Designing an antibody Fv against aspartyl/glutamyl-tRNA amidotransferase subunit B

The target was aspartyl/glutamyl-tRNA amidotransferase subunit B from Actinomycetes.

Target sequence: MSESATLVVEVHVPLTPDTEVAEGESRFPWIESLVEFTTELDEAGDIFVVEEGDVFNDAYVIVITGADESTLTGIANRVANLPGIPTGVFAVVTDSDAEELGQGTTIEIS

Starting Fv sequence: VH: QVQLVQSGAEVKKPGASVKVSCKAFGYGSTSRSIHWVRQAPGQGLEWVGWISGYNGNANYAQKFQGRVTMTRDTSISTAYMELSRLRSDDTAVYYCARQDGEDPLGFIWGQGTMVTVSS VL: DIQMTQSPSSVSASVGDRVTIACRASESISMGLNWYQQRPGKAPQLLIYAADVLASGVPSRFSGSGSGTDFTLTINSLQPEDFATYYCQQFKSRPLTFGGGTKLEIK

This is the structural model for those sequences.
Amino acid sequence: MSESATLVVEVHVPLTPDTEVAEGESRFPWIESLVEFTTELDEAGDIFVVEEGDVFNDAYVIVITGADESTLTGIANRVANLPGIPTGVFAVVTDSDAEELGQGTTIEIS
Amino acid sequence: QVQLVQSGAEVKKPGASVKVSCKAFGYGSTSRSIHWVRQAPGQGLEWVGWISGYNGNANYAQKFQGRVTMTRDTSISTAYMELSRLRSDDTAVYYCARQDGEDPLGFIWGQGTMVTVSS
Amino acid sequence: DIQMTQSPSSVSASVGDRVTIACRASESISMGLNWYQQRPGKAPQLLIYAADVLASGVPSRFSGSGSGTDFTLTINSLQPEDFATYYCQQFKSRPLTFGGGTKLEIK
């Protein structure tokens, strides 16, 4: 029996360091906010977070599923509007059969 | 906080296979990618490969292609590394590692699994 | 693959000394560098991530600097517990690669 691929959206947030950060502070303070945002959606049952963050091609990547494409790409847009998120956020619409991150249809978000 | 606990030490003969497990414990979120790194006695750290947290696909360092298989069972939060056709220079401590905790761009590490290959 | 070159391979120092360890990437990794400390018989532990951010619980005598290809770990006023091996690791791209390590020994 062949298995059906599951729709997946990768949300890529560029790892652009904040050059005005005070000594000892995170250069990526937005990561915690991003993780909290997607975790809350997952706990509410609105989406399923497949991966909580990995680094790929100079981006922090969150992988989400459990909703239709428009809902998942809408969440990518909400991510781009979180406080402190760098410009250049994009989504990759793909599926669970993809061999690695970044394989699919790229949607420019910000 | 998440802890990674690995299976116990193994002694193997050349030509055998070994399968090391890495189980995540503690309060935390869903699966993340698991990296495997080995360290021969008195030597540095050598990356073996990783298995994706989102689709379970694995990618291996070139020198291990054809001899290593990385798998996972998300229902029990466990990743596995199997290395086949063992030879004496595979003797090493094998670590699993993942991003987690308060420092999200760095790794937390399992305690390591000593694999000794001797005749 | 991005090759990481660490120097020196070993250094002998006394408690209270300042020690500097260098790490060089074969191509730019921006700020994508971590430093780990490994005590004998233990797994590596994160010291610094993103080149210069101290990990939680790490004493302020440790500091990191650099970007691009050249990075430095500095330990001010060495303590007895600092005698260990130190590794840099890049996280810009896969495969993730490590420096060869620097063993810090008591003089």
């Amino acid at each position: 029996m062949s298995e059906s691929a599951t729709l997946v959206v990768e949300v890529h947030v560029p790892l652009t360091p904040d050059t005005e950060v005070a000594e000892g502070e995170s250069r990526f303070p937005w990561i915690e906010s991003l993780v909290e945002f997607t975790t809350e959606l997952d706990e509410a049952g609105d989406i399923f977070v497949v991966e909580e963050g990995d680094v790929f091609n100079d981006a922090y990547v969150i992988v989400i599923t459990g909703a239709d494409e428009s809902t998942l790409t809408g969440i990518a847009n909400r991510v781009a509007n979180l406080p402190g998120i760098p410009t250049g956020v994009f989504a990759v619409v793909t599926d669970s059969d993809a061999e690695e991150l970044g394989q699919g249809t790229t949607i420019e978000i910000s | 906080q998440v802890q990674l606990v690995q299976s116990g030490a193994e002694v193997k003969k050349p030509g055998a296979s070994v399968k090391v497990s890495c189980k995540a414990f503690g309060y935390g979120s869903t699966s993340r990618s698991i990296h495997w790194v080995r360290q021969a006695p008195g030597q540095g750290l050598e990356w073996v490969g990783w298995i994706s947290g989102y689709n379970g696909n694995a990618n291996y360092a070139q020198k291990f292609q054809g001899r290593v298989t990385m798998t996972r069972d998300t229902s029990i939060s466990t990743a596995y590394m199997e290395l086949s056709r063992l030879r004496s220079d595979d003797t090493a401590v094998y670590y699993c590692a993942r991003q987690d905790g308060e420092d999200p761009l760095g790794f937390i590490w399992g305690q390591g699994t000593m694999v000794t290959v001797s005749s | 693959d991005i090759q990481m070159t660490q120097s020196p391979s070993s250094v002998s120092a006394s408690v209270g000394d300042r020690v500097t360890i260098a790490c060089r990437a074969s191509e730019s990794i921006s700020m994508g560098l971590n430093w780990y400390q490994q005590r004998p018989g233990k797994a590596p532990q994160l010291l610094i991530y993103a080149a210069d951010v101290l990990a939680s619980g790490v004493p302020s005598r440790f500091s990191g600097s650099g970007s691009g290809t050249d990075f430095t770990l500095t330990i001010n006023s060495l303590q007895p517990e600092d005698f260990a091996t130190y590794y840099c690791q890049q996280f810009k791209s896969r495969p993730l690669t490590f420096g060869g390590g620097t063993k810090l020994e008591i003089k």

Every structure and effect on binding described here came from computation, not experiment.

The first design carried H:Tyr54Phe + H:Pro104Leu (H: and L: mark the binder's heavy and light chains, target residues have no prefix, and each chain is numbered sequentially). In the starting Fv, H:Tyr54 rested against Val50 and Val63, and H:Pro104 against Ile31. Once both mutations were in the sequence, predicted affinity was lower. The complex could not be modelled reliably, leaving no contacts to interpret. The starting Fv remained the reference, the best design so far and the basis for the next.

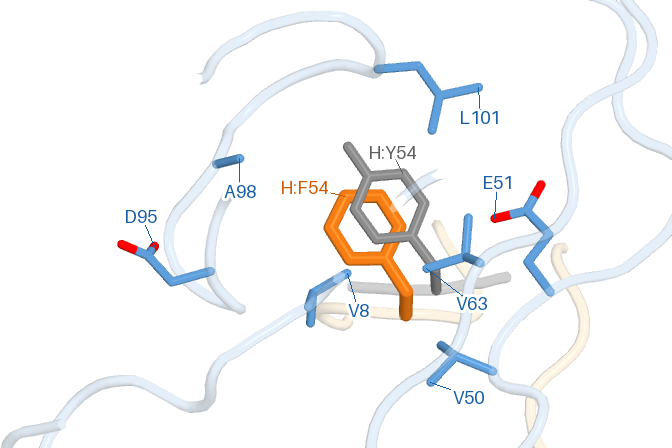
H:Tyr54Phe, with the old side chain gray, the new one orange, and target residues including Val50 and Val63 blue. In every panel, a dashed line is a polar contact in that particular model; the description keeps to bonds found in a majority of the models.

H:Ser52Met replaced a serine with no consistent target contact. After this mutation, predicted affinity was higher, and the design became the reference. Methionine lay against Glu99, Glu100 and Leu101, and H:Tyr54 gained a hydrogen bond to Glu10, although L:Arg94 lost its salt bridge to Asp54. The flexible, nonpolar side chain probably filled space beyond serine's reach.

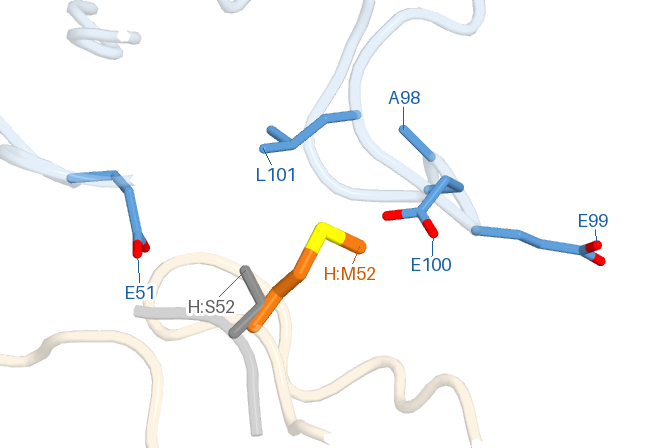
H:Ser52Met beside target Glu99, Glu100 and Leu101.

H:Met52His put a ring in place of the methionine lying along that target loop. According to the structural model, this decreased binding. Histidine only grazed Glu51 and Leu101, suggesting that a stiffer, more polar residue could not follow the same surface.

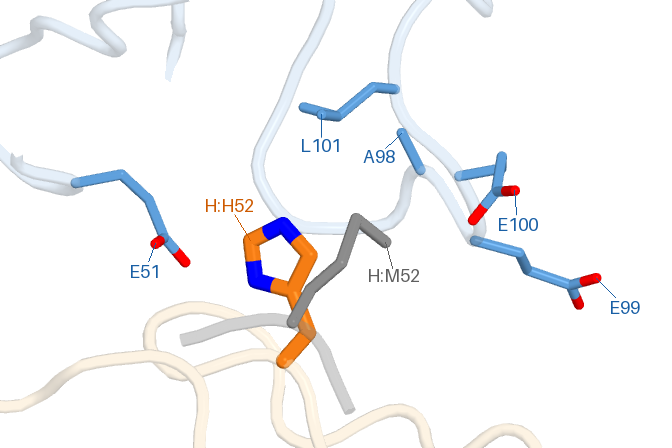
H:Met52His near target Glu51 and Leu101.

H:Tyr54Phe + H:Pro104Leu was then tried with H:Met52 present. Here the tyrosine touched Val8, Val50, Glu51 and Val63 and hydrogen-bonded to Glu10, while the proline touched Ile31. With the pair in place, predicted affinity was lower. Phenylalanine kept the valine contacts but lost those to Glu10 and Glu51, and leucine still met Ile31. Lost polar contacts or a loop loosened by removing proline could have been responsible.

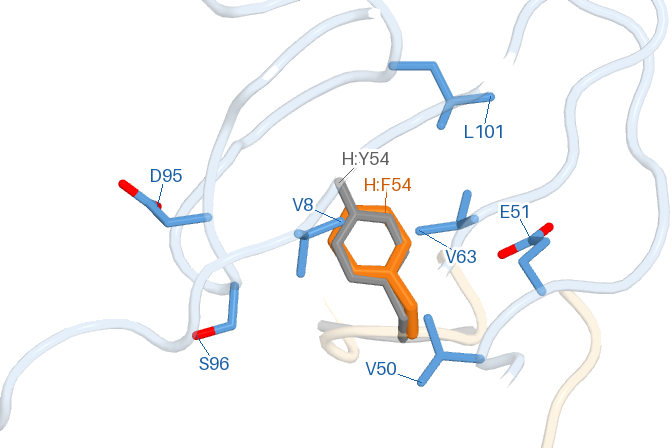
H:Tyr54Phe among target Val8, Val50, Glu51 and Val63.

H:Ser33Thr added a methyl group to a residue hydrogen-bonded to Glu51 and Asp54. Afterwards, computed affinity was about the same, so serine stayed. Threonine preserved those bonds, presumably because it also offered a hydroxyl to the carboxylates.

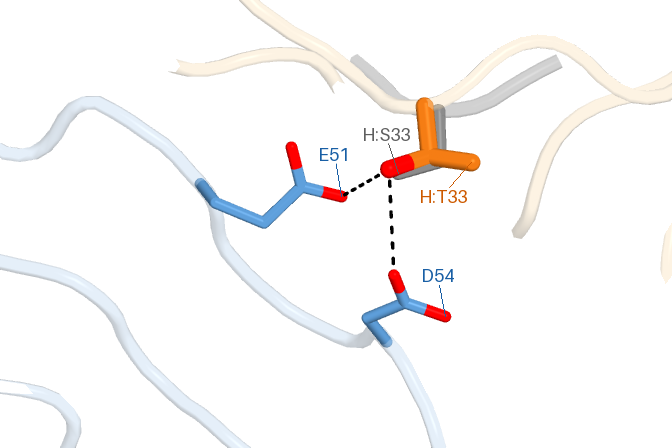
H:Ser33Thr with target Glu51 and Asp54.

L:Val53Thr altered a residue that only brushed Glu25, Ser26 and Arg27. The model indicated increased binding, and the mutation joined the reference. Threonine made similarly faint contact, extending to Gly24, so the contacts did not explain the gain. A hydroxyl may have suited this polar loop better than a methyl group.

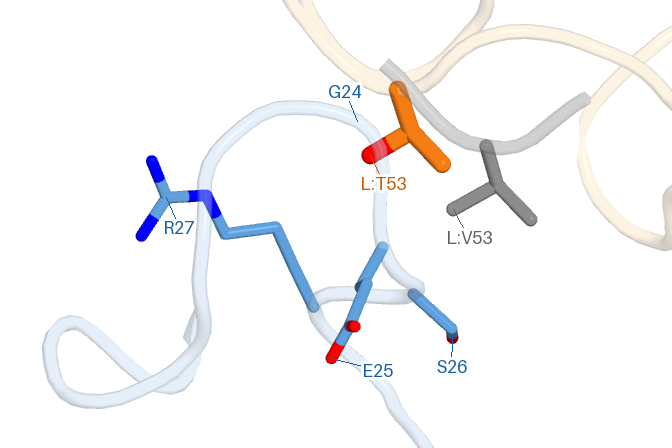
L:Val53Thr beside target Gly24, Glu25, Ser26 and Arg27.

H:Met52Arg introduced a positive charge where methionine met Glu99, Glu100 and Leu101. Once arginine was present, predicted affinity fell. It formed a salt bridge with Glu51, bonded to the Ala98 backbone and still touched Leu101, but the backbones of H:Ser33 and H:Gly53 lost their hydrogen bonds to Glu51. Pairing charges apparently did not repay the lost packing and neighbouring bonds.

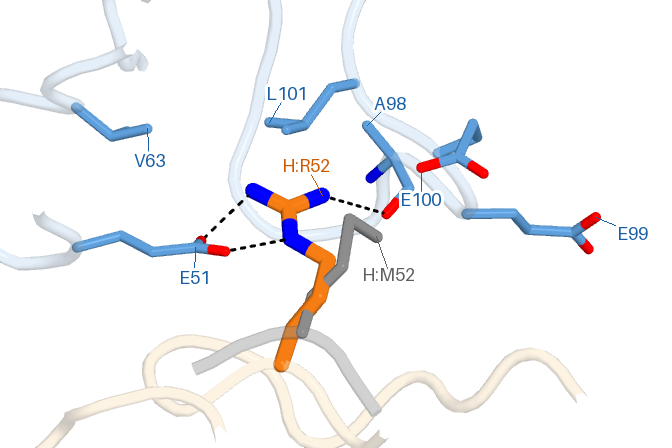
H:Met52Arg with target Glu51, Ala98 and Leu101.

H:Gly53Ala + H:Gln99Tyr changed a glycine whose backbone bonded to Glu51, and a glutamine that lay against Asp54 and Val55 and bonded to the latter's backbone. After these mutations, predicted affinity was much higher, and both entered the reference. Alanine scarcely met Val50 and Glu51, while tyrosine covered Asp54 and Val55 without the hydrogen bond. Nearby, H:Ser31 gained a backbone-to-backbone hydrogen bond with Glu52, and H:Arg32 bonded to the backbone of target Gly53. The first heavy-chain loop may have settled more snugly, but this design could not apportion the credit.

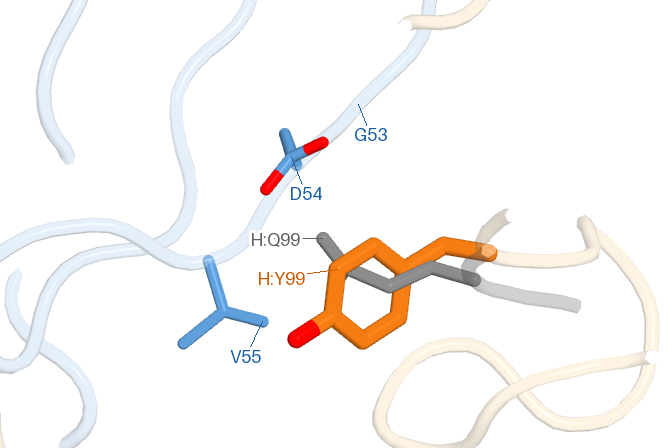
H:Gln99Tyr beside target Gly53, Asp54 and Val55.

H:Asn57Ile removed an amide bonded to the Ala98 backbone. In the model, binding was essentially unaffected, and asparagine stayed. Isoleucine leaned on Asp97 and Glu99, so packing plausibly offset the lost bond.

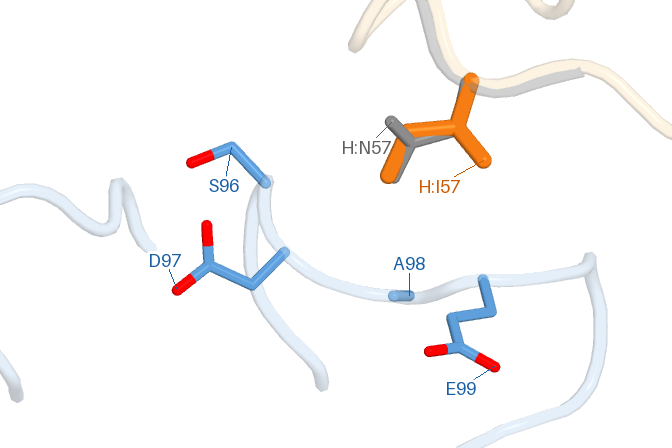
H:Asn57Ile near target Asp97, Ala98 and Glu99.

H:Trp50Asp replaced a large ring resting on Asp54 and Leu101. With aspartate in the sequence, predicted affinity was lower. The ring's packing vanished, a negative charge sat close to Asp54, and H:His35 lost its hydrogen bond to that residue. Repulsion and lost contact surface probably both contributed.

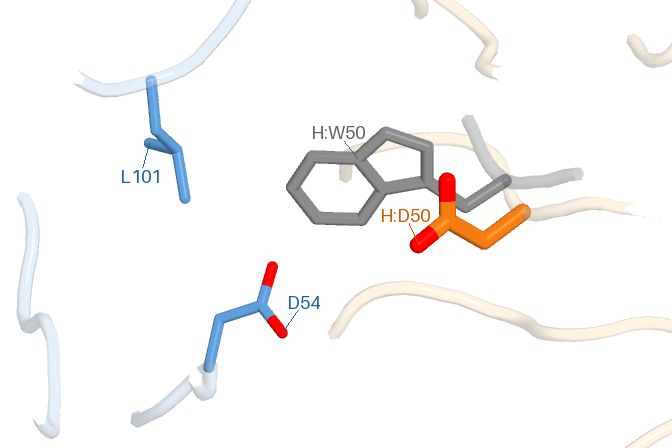
H:Trp50Asp with target Asp54 and Leu101.

Next came H:Arg32Tyr + L:Thr53Phe. The arginine formed a salt bridge with Glu52 and bonded to the target Gly53 backbone, while the threonine by now rested on Ser26. After the change, computed affinity was lower. Tyrosine still touched Glu52 but made neither polar interaction, and phenylalanine lay against Glu25 and Ser26. The missing salt bridge was a plausible cause, though neither mutation was tested alone.

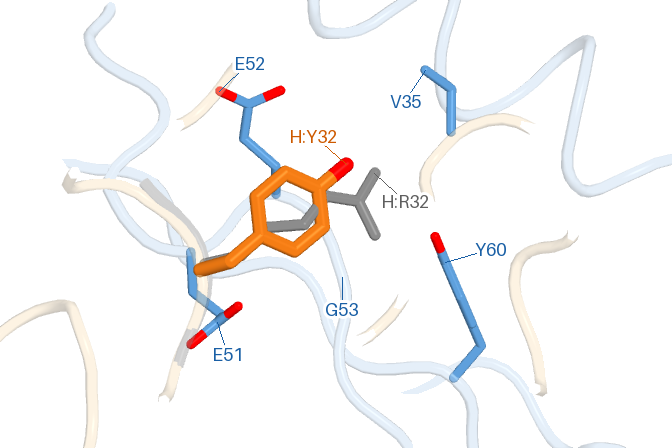
H:Arg32Tyr near target Glu52, Gly53 and Tyr60.

H:Tyr54Ser removed the side chain that covered Val8, Val50 and Val63 and bonded to Glu10. According to the model, binding hardly changed, and tyrosine stayed. Serine still touched Val50 and Val63, and its backbone paired with that of Val50. The ring and the Glu10 bond thus seemed replaceable, casting suspicion on H:Pro104Leu in the earlier pair, without proof.

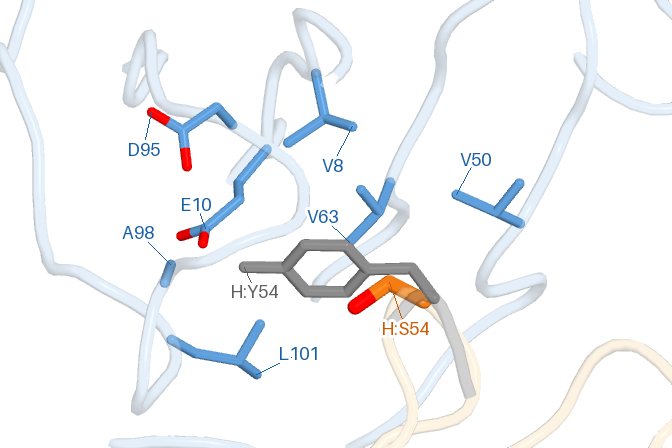
H:Tyr54Ser among target Val8, Glu10, Val50 and Val63.

H:Asn57Arg again replaced the amide bonded to the Ala98 backbone. Once it was in place, predicted affinity was about the same, and the reference stood. Arginine touched Glu99 and formed a salt bridge with Asp97, perhaps worth little in competition with water.

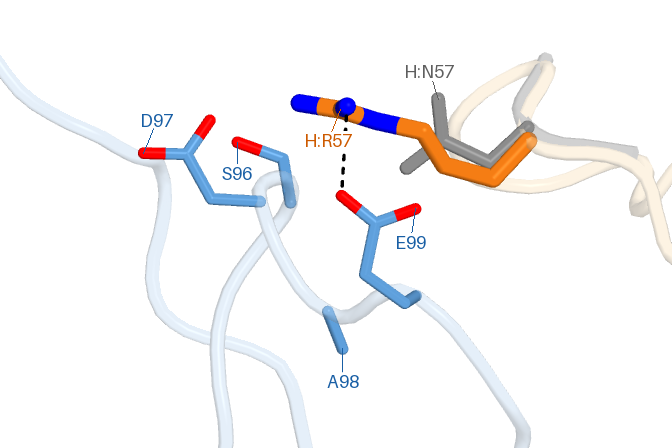
H:Asn57Arg beside target Asp97, Ala98 and Glu99.

H:Ser31Asn changed a serine that held Glu52 through backbone and side-chain hydrogen bonds. After the mutation, expected affinity was similar, so serine remained. Asparagine kept the backbone pairing, touched Val50, and bonded its side chain to the Val49 backbone instead, apparently an even trade.

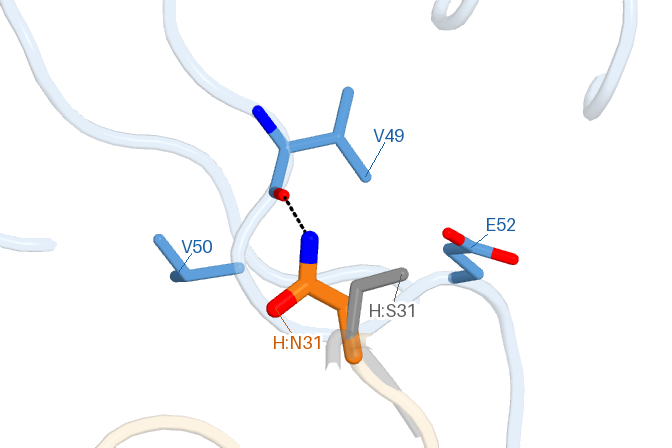
H:Ser31Asn with target Val49, Val50 and Glu52.

H:Ala53Gly removed the methyl group from a residue skimming Val50 and Glu51, leaving H:Tyr99 in place. The model predicted decreased binding. Glycine regained its backbone bond to Glu51, but H:Ser31 lost its backbone pairing with Glu52, and H:Arg32 its bond to target Gly53. Alanine therefore contributed in its own right, probably by restricting the backbone and positioning the neighbouring loop.

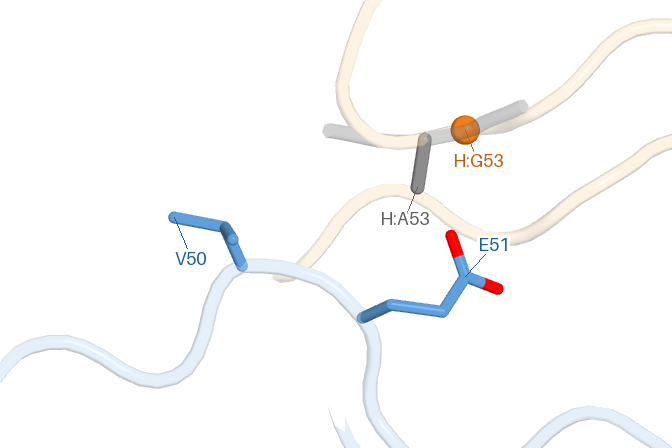
H:Ala53Gly near target Val50 and Glu51.

L:Tyr49Phe took the hydroxyl off a framework residue that only just reached Ser26. Once phenylalanine was there, predicted affinity was essentially unchanged, and tyrosine stayed. The new ring made no consistent contact, suggesting that the faint original one had mattered little.

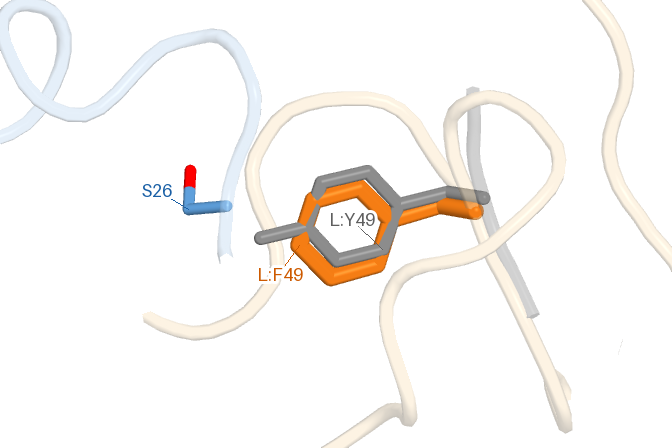
L:Tyr49Phe near target Ser26.

H:Ala53Gly + H:Asn57Tyr replaced the alanine beside Val50 and Glu51 together with the asparagine bonded to Ala98. After both mutations, predicted affinity dropped. Tyrosine spread over Asp97, Ala98 and Glu99, but Glu52 lost its backbone pairing with H:Ser31 and its salt bridge with H:Arg32. Glycine, already unfavourable alone, was the likelier cause.

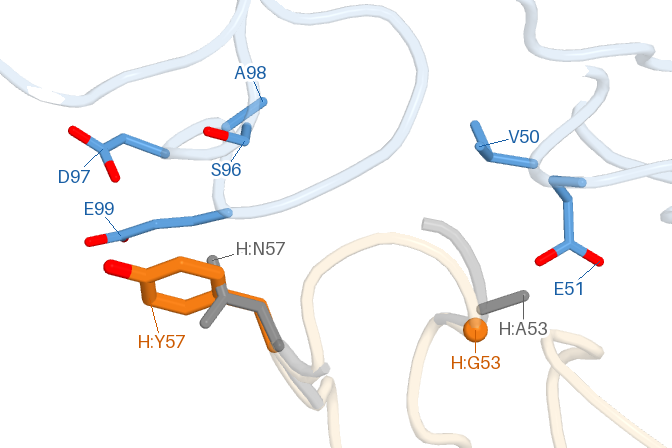
H:Ala53Gly + H:Asn57Tyr with target Val50, Glu51, Asp97, Ala98 and Glu99.

H:Asn55Leu removed an amide bonded to the backbones of Ser96 and Ala98. According to the structural model, binding was about the same, so asparagine remained. Leucine lay against Val50 and Ser96, while H:Met52 exchanged its Glu100 and Leu101 contacts for Val63. New nonpolar packing may have balanced the losses.

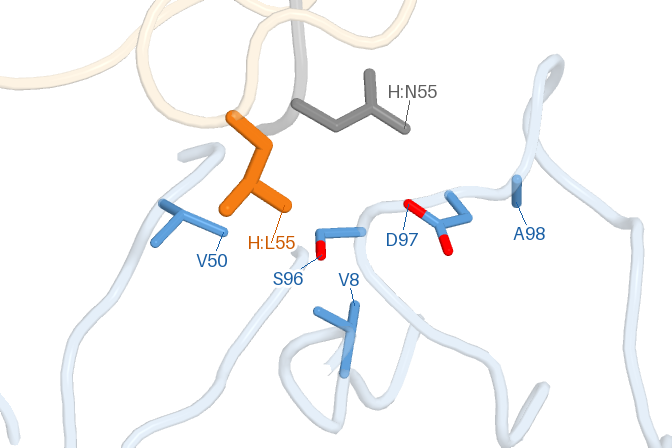
H:Asn55Leu among target Val50, Ser96 and Ala98.

The best design overall carried H:Ser52Met + H:Gly53Ala + H:Gln99Tyr + L:Val53Thr. It was predicted to bind far better than the starting Fv, and its interface was modelled with confidence.

Final Fv sequence: VH: QVQLVQSGAEVKKPGASVKVSCKAFGYGSTSRSIHWVRQAPGQGLEWVGWIMAYNGNANYAQKFQGRVTMTRDTSISTAYMELSRLRSDDTAVYYCARYDGEDPLGFIWGQGTMVTVSS VL: DIQMTQSPSSVSASVGDRVTIACRASESISMGLNWYQQRPGKAPQLLIYAADTLASGVPSRFSGSGSGTDFTLTINSLQPEDFATYYCQQFKSRPLTFGGGTKLEIK

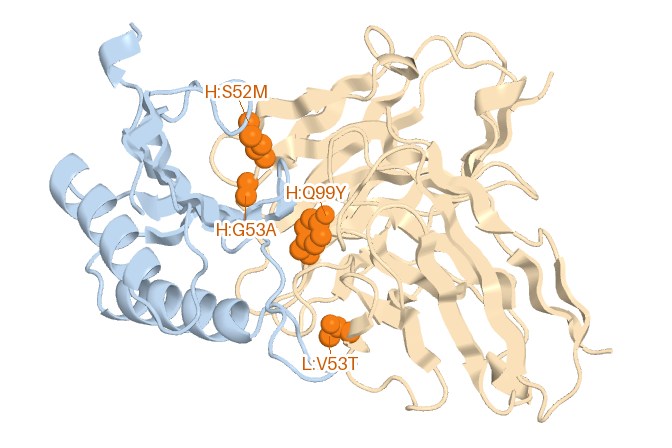
The whole final complex, with the target pale blue, the binder pale orange, and side chains that differ from the start as orange spheres.

Against this acidic surface, the predictions favoured polar partners along the stretch from Glu51 to Asp58: H:Ser31 and H:Arg32 at Glu52, a small hydroxyl residue at H:33 for Glu51, H:His35 and L:Arg94 at Asp54, and L:Lys92 at Asp58. Packing came from flexible, nonpolar H:Met52 and bulky H:Trp50 at Leu101, H:Tyr99 and L:Phe91 at Val55, and H:Pro104 and H:Leu105 at Ile31 and Tyr60, although several of these interface residues were never varied alone. Light contacts also mattered, with alanine preferred at H:53 and threonine at L:53. Positions H:31, H:54, H:55, H:57 and L:49 tolerated the single replacements tried. The predictions argued against aspartate at H:50, histidine or arginine at H:52, and glycine at H:53, as well as the pairs H:Tyr54Phe + H:Pro104Leu and H:Arg32Tyr + L:Thr53Phe. Neither added arginine improved predicted binding, so fit appeared to count for more than extra positive charge.